# Designing a nanobody against TusB

The target was TusB, a sulfurtransferase complex subunit from a Candidatus Bathyarchaeota archaeon.

Target sequence: MLIILSKSPFVGDYASIFDMALRAVQKGEKVGVLHIHDSCTALTSDEYSKKLVDAGLNVYALKADCEARGLLKKIKKEVKIVDYQDWVKLVMDEYDRIVSWT

The site combined a helix, bearing Tyr84, Trp87, Val88, Val91 and Met92, with a strand running through Ile98, Val99 and Ser100. The binder was a 124-residue nanobody, numbered here sequentially rather than by an antibody scheme.

Starting sequence: QVQLQESGGGLVQTGGSLRLSCKASGRDVSRLIVAWSRQAPGKQREFVASIMLSGGKPYYSGSVKGRFTVSRDNAKETVYLQMNDLKPEDSAVYYCAAFYEDGSSSSSEDLRYWGRGTQVTVSS

A model of the two together, with the target as the first chain:
Amino acid sequence: MLIILSKSPFVGDYASIFDMALRAVQKGEKVGVLHIHDSCTALTSDEYSKKLVDAGLNVYALKADCEARGLLKKIKKEVKIVDYQDWVKLVMDEYDRIVSWT
Amino acid sequence: QVQLQESGGGLVQTGGSLRLSCKASGRDVSRLIVAWSRQAPGKQREFVASIMLSGGKPYYSGSVKGRFTVSRDNAKETVYLQMNDLKPEDSAVYYCAAFYEDGSSSSSEDLRYWGRGTQVTVSS
Repeated sequence: MLIILSKSPFVGDYASIFDMALRAVQKGEKVGVLHIHDSCTALTSDEYSKKLVDAGLNVYALKADCEARGLLKKIKKEVKIVDYQDWVKLVMDEYDRIVSWT
Repeated sequence: QVQLQESGGGLVQTGGSLRLSCKASGRDVSRLIVAWSRQAPGKQREFVASIMLSGGKPYYSGSVKGRFTVSRDNAKETVYLQMNDLKPEDSAVYYCAAFYEDGSSSSSEDLRYWGRGTQVTVSS
């Protein structure tokens, strides 16, 4: 399962998203969270980024949205920075189902 | 909603060419990323090529790079896959898929819209 997150998790229902992701990981499903738009700002938080990584989630951020917000140097190294080509491959080739949380 | 219709599949000899079409209809079609995928019997679906309808560089899988070209005609709301130097291993059902470049969806269950597919068969 790939979750596309566009709004900051601190503004929306983060607990429900995280619970859904954890249940899928517990069933042995590959789970990733792709951060686009304003959600990228959450990846400057060590607590947030480590919580996702420690839960066994693949953590991605769209490069263009990070650059537009001046975040690239502030994002933790465990986060995979992806361009538009990479995220097309994530959506089309690497994950079985794609859930938008916008 | 977005609806996708593939056409142009058929039987062709090794070394031949085909052009597939994907007609997109719905809201904000110019904001779609359109991708071609293919699935041969007993194999996993694989990415072939993609293009953003808003502009930018198309992308290809390593297996088709240099032989296939994806293009767009925004006036017709159509994406093309030009397939040259076809090989028997290119035989598959070819699917057109699309999703919005901003990650928006009318469904929480899948971001992607899928066509029904078109059969390509390459004979030796």

Initially, its CDR1, CDR2 and framework lay against the helix, while CDR3 reached both helix and strand. All structures and binding effects below, however plausible, were predicted rather than measured. Substitutions always refer to the binder.

## 1. Positions 99, 107 and 108

Changing phenylalanine 99 to tryptophan, serine 107 to proline and serine 108 to glycine in CDR3 was predicted to stabilize the complex. Like phenylalanine, Trp99 rested on target Trp87, Val88, Val91 and Met92, and its larger ring may have covered this hydrophobic patch better. Neither Pro107 nor Gly108 made lasting contact, but binder Asp110 gained a hydrogen bond to the backbone of target Ile98. The three substitutions shared the credit, and this variant became the current lead.

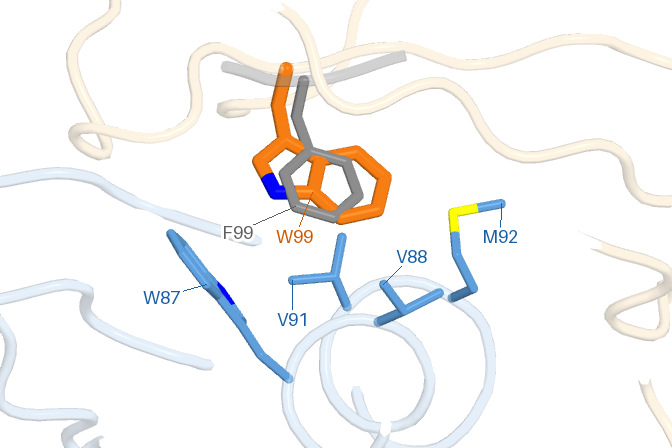
Phenylalanine 99 (old, gray) to tryptophan (new, orange), with target Trp87, Val88, Val91 and Met92 (blue). The close-ups each come from a single predicted structure, whose polar contacts are dashed; some don't hold up in repeat predictions, and the text doesn't count them.

## 2. Positions 104, 105 and 110

A variant with serine 104 to proline, serine 105 to aspartate and aspartate 110 to alanine underperformed badly in silico. No reliable binding arrangement emerged. The serines had only grazed the target, whereas Asp110 had bonded to target Ile98; losing that anchor or stiffening CDR3 could have been responsible.

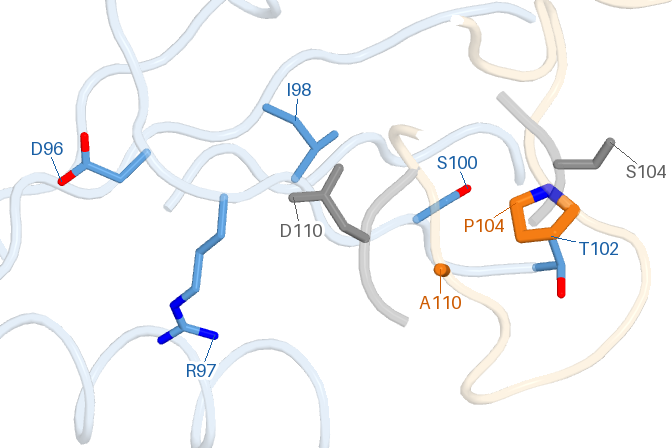
Serine 104 to proline and aspartate 110 to alanine, with target Asp96, Arg97, Ile98, Ser100 and Thr102.

## 3. Position 99

Tryptophan 99 to leucine was predicted to destabilize the complex severely. Leucine still reached target Trp87 and Val91 but lost Val88 and Met92, and binder Asp110 lost its hydrogen bond. Hydrophobicity alone was apparently insufficient without a broad ring.

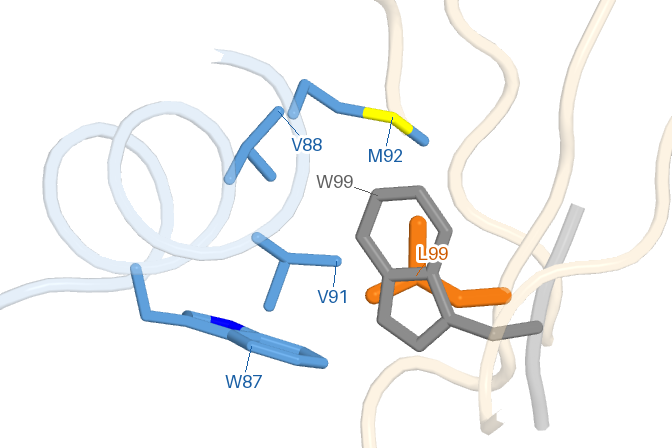
Tryptophan 99 to leucine, with target Trp87, Val88, Val91 and Met92.

## 4. Positions 50, 59 and 105

Serine 50 to arginine, tyrosine 59 to tryptophan and serine 105 to tyrosine together fell far below the current lead in silico. In CDR2, Ser50 had sat against target Val88 and Tyr59 against Gln85. The variant could not be placed with confidence, perhaps because the bulkier side chains crowded the interface.

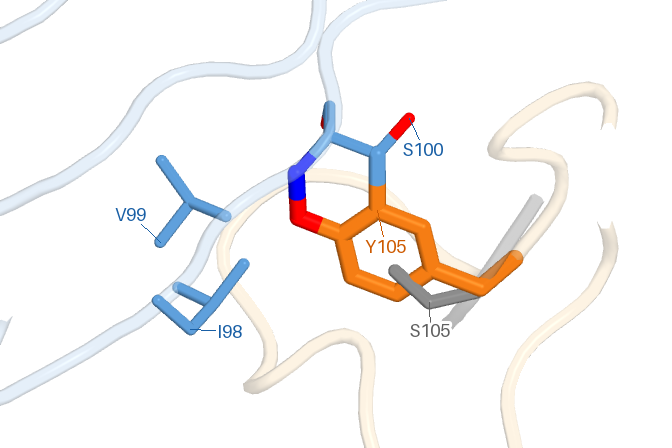
Serine 105 to tyrosine, with target Ile98, Val99 and Ser100.

## 5. Position 52

With methionine 52 changed to arginine in CDR2, the variant outperformed the current lead in silico and replaced it. Both side chains lay against target Tyr84, so the contacts alone did not explain the gain. Arginine's flat, charged tip can interact favorably with aromatic rings and may have done so here.

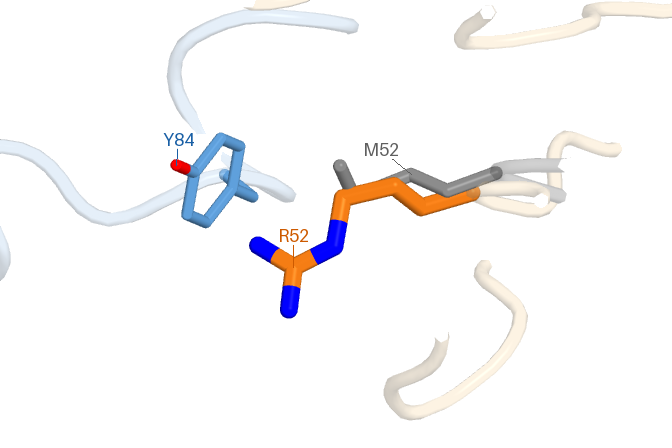
Methionine 52 to arginine, with target Tyr84.

## 6. Positions 50, 59 and 110

Combining serine 50 to methionine, tyrosine 59 to isoleucine and aspartate 110 to leucine was predicted to destabilize the complex greatly. The binder shifted, with positions 50 and 59 leaving target Val88 and Gln85 for Tyr84. Leu110 bonded to target Ile98 through its backbone, and binder Arg45 gained a salt bridge to target Asp93. These evidently did not offset the losses, which included binder Trp99's contact with target Trp87.

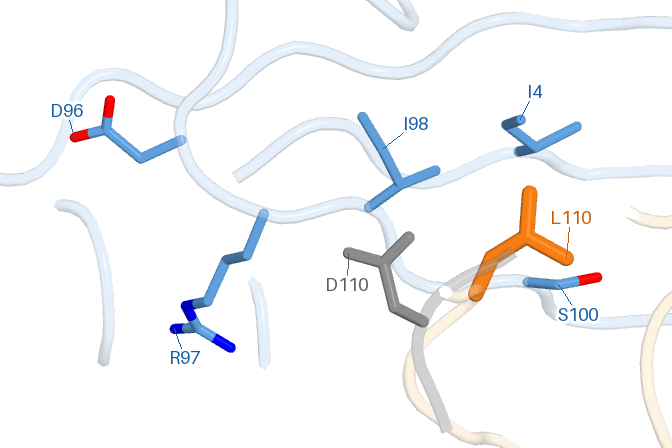
Aspartate 110 to leucine, with target Ile4, Asp96, Arg97, Ile98 and Ser100.

## 7. Position 99

Reverting tryptophan 99 to phenylalanine underperformed in silico. The smaller ring kept target Trp87, Val88 and Val91 but missed Met92, and binder Ile33 parted from target Tyr84. This isolated substitution suggested that tryptophan had contributed to the gain in variant 1.

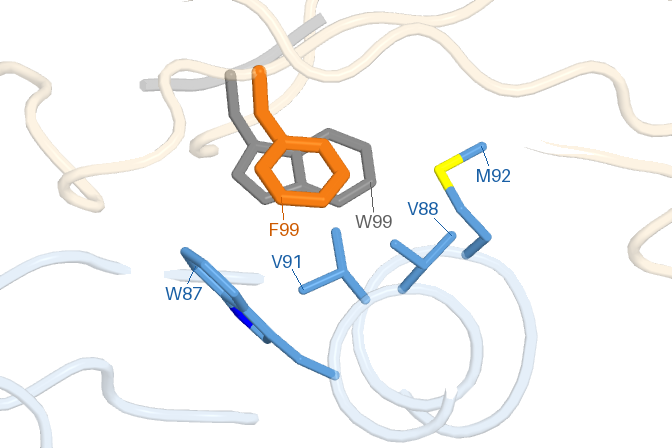
Tryptophan 99 to phenylalanine, with target Trp87, Val88, Val91 and Met92.

## 8. Positions 50, 59, 97 and 109

Serine 50 to asparagine, tyrosine 59 to glycine, alanine 97 to arginine and glutamate 109 to tyrosine brought a large predicted destabilization. Gly59 scarcely reached target Gln85, while the other positions kept their partners. Binder Arg97 placed a bulky charge against target Met92, plausibly a poor match, although its effect was not isolated.

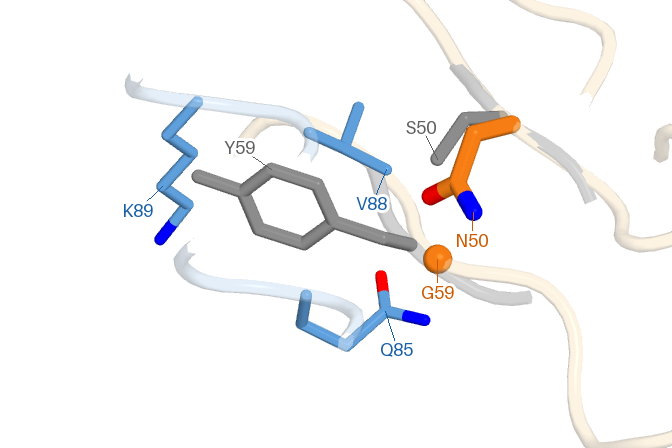
Serine 50 to asparagine and tyrosine 59 to glycine, with target Gln85, Val88 and Lys89.

## 9. Positions 100, 102 and 112

The CDR3 variant carrying tyrosine 100 to phenylalanine, aspartate 102 to asparagine and arginine 112 to tyrosine underperformed by a wide margin in silico. Positions 100 and 102 remained peripheral. Arg112 had hydrogen-bonded to the backbones of target Val91 and Asp96, whereas tyrosine merely leaned on Ile98. Binder Asp110 and Leu111 also lost their bonds to target Ile98, suggesting that arginine had helped hold the loop on the strand.

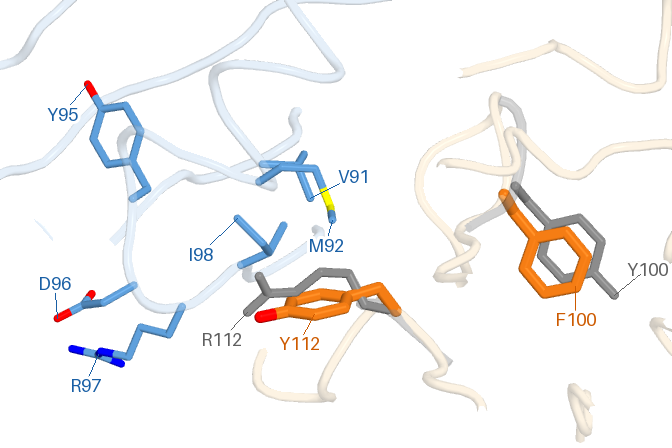
Arginine 112 to tyrosine and tyrosine 100 to phenylalanine, with target Val91, Met92, Tyr95, Asp96, Arg97 and Ile98.

## 10. Positions 59, 100, 105 and 110

Together, tyrosine 59 to tryptophan, tyrosine 100 to leucine, serine 105 to glutamine and aspartate 110 to threonine were predicted to destabilize the complex sharply. Trp59 added contact with target Lys89, and Gln105 made a backbone hydrogen bond to target Thr102. However, Leu100 lost a faint contact with target Trp87, and Thr110 lacked the bond to target Ile98, possibly the costlier loss.

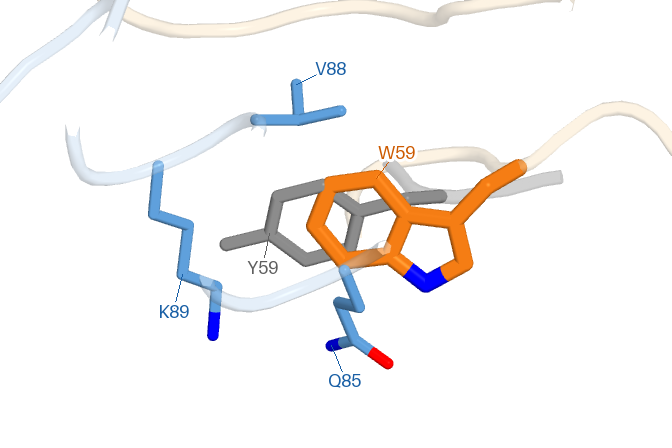
Tyrosine 59 to tryptophan, with target Gln85, Val88 and Lys89.

## 11. Positions 52, 55 and 99

Arginine 52 to methionine, glycine 55 to threonine and tryptophan 99 to phenylalanine underperformed as a set in silico. Met52 still met target Tyr84, Thr55 made no lasting contact, and Phe99 this time reached target Met92. Tryptophan's advantage therefore probably lay in how fully it covered the patch, beyond which residues it touched.

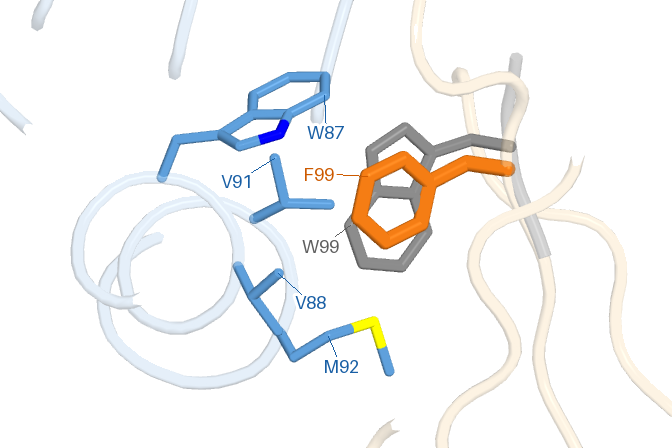
Tryptophan 99 to phenylalanine, with target Trp87, Val88, Val91 and Met92.

## 12. Position 52

Shortening arginine 52 to serine was predicted to destabilize the complex. Serine did not reach target Tyr84, and binder Ile33 lost that contact too. The position appeared to need length, with arginine offering something more than methionine.

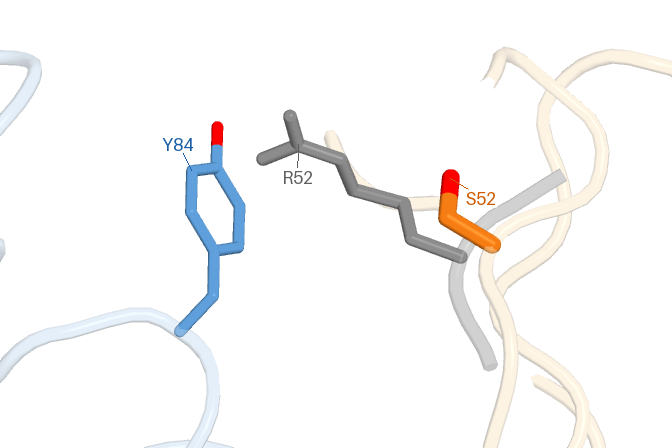
Arginine 52 to serine, with target Tyr84.

## 13. Positions 50, 59, 104 and 109

A variant with serine 50 to glutamine, tyrosine 59 to glycine, serine 104 to threonine and glutamate 109 to glycine trailed the current lead in silico. Gln50 stayed on target Val88, and positions 104 and 109 remained marginal. Gly59 only brushed target Gln85, and binder Asp110 let go of target Ile98; either loss could have mattered.

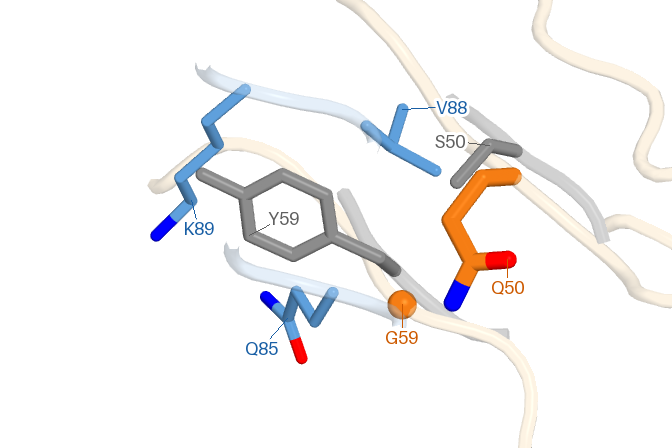
Tyrosine 59 to glycine and serine 50 to glutamine, with target Gln85, Val88 and Lys89.

## 14. Positions 50, 100 and 110

Serine 50 to arginine, tyrosine 100 to glutamine and aspartate 110 to glycine were predicted to be strongly destabilizing. As in variant 4, which also carried Arg50, no dependable placement was found. A large charge beside target Val88 was one suspect, and removal of the binder's Asp110 side chain another.

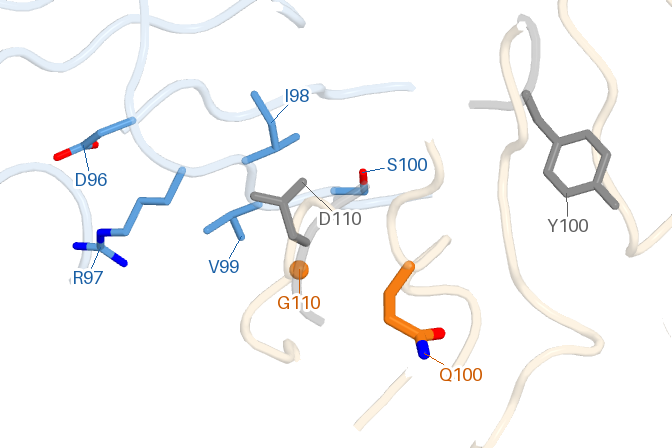
Aspartate 110 to glycine and tyrosine 100 to glutamine, with target Asp96, Arg97, Ile98, Val99 and Ser100.

## 15. Positions 59, 97, 110 and 111

Changing tyrosine 59 to isoleucine, alanine 97 to glycine, aspartate 110 to leucine and leucine 111 to histidine left the variant far behind in silico. The original residues had contacted target Gln85, Met92 and Ile98, so helix and strand contacts were altered at once. The modelled arrangement was too uncertain to assign blame.

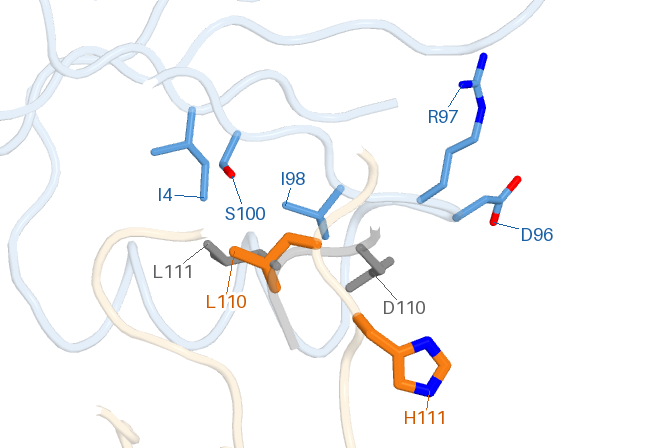
Aspartate 110 to leucine and leucine 111 to histidine, with target Ile4, Asp96, Arg97, Ile98 and Ser100.

## 16. Positions 57, 105, 106 and 111

Lysine 57 to serine, serine 105 to glycine, serine 106 to proline and leucine 111 to valine were together predicted to stabilize the complex. Val111 kept the backbone hydrogen bond with target Ile98 and extended its packing to Val99 and Ser100, consistent with valine's preference for strands. Ser57 made no lasting contact, and Gly105 and Pro106 only skimmed target Ser100. Binder Tyr59 gained a hydrogen bond to target Lys89. No substitution was isolated, and all four entered the current lead.

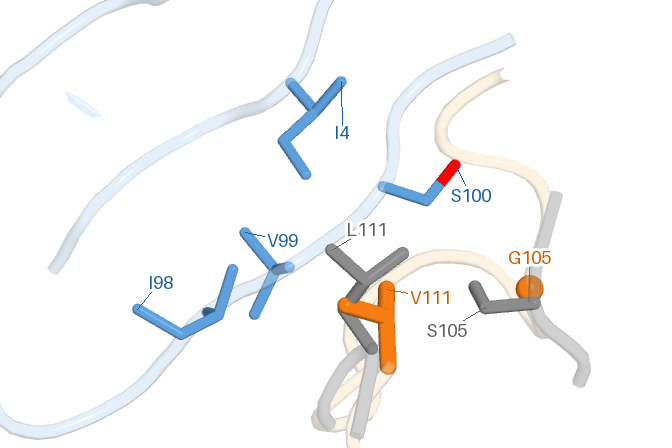
Leucine 111 to valine and serine 105 to glycine, with target Ile4, Ile98, Val99 and Ser100.

## The resulting design

Variant 16, which also carried the substitutions of variants 1 and 5, was the best overall. It far outperformed the starting nanobody in silico, with a confidently predicted interface.

Final sequence: QVQLQESGGGLVQTGGSLRLSCKASGRDVSRLIVAWSRQAPGKQREFVASIRLSGGSPYYSGSVKGRFTVSRDNAKETVYLQMNDLKPEDSAVYYCAAWYEDGSGPPGEDVRYWGRGTQVTVSS

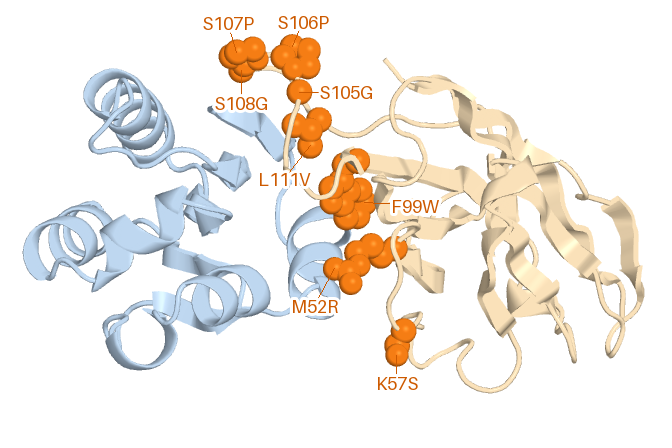
The final complex, with the target pale blue, the binder pale orange and side chains differing from the start as orange spheres.

## What the predictions favored

On the helix, the predictions favored a broad aromatic at binder position 99, with tryptophan covering target Trp87, Val88, Val91 and Met92 and outperforming phenylalanine and leucine. At position 52 they favored a long side chain, preferably arginine, against target Tyr84. These preferences had the firmest support, coming from single substitutions.

Along the strand, the favored arrangement had binder Asp110 and a nonpolar Val111 hydrogen-bonding to the backbone of target Ile98, and binder Arg112 bonding to the backbones of target Val91 and Asp96. The best design also kept small binder residues, Ser50 and Ala97, against target Val88 and Met92, and binder Tyr59 against target Gln85 and Lys89.

Every variant that enlarged Ser50 or replaced Tyr59, Ala97, Asp110 or Arg112 underperformed in silico, though always alongside other substitutions. The predictions thus argued tentatively against those changes, and more firmly against shrinking binder positions 52 and 99.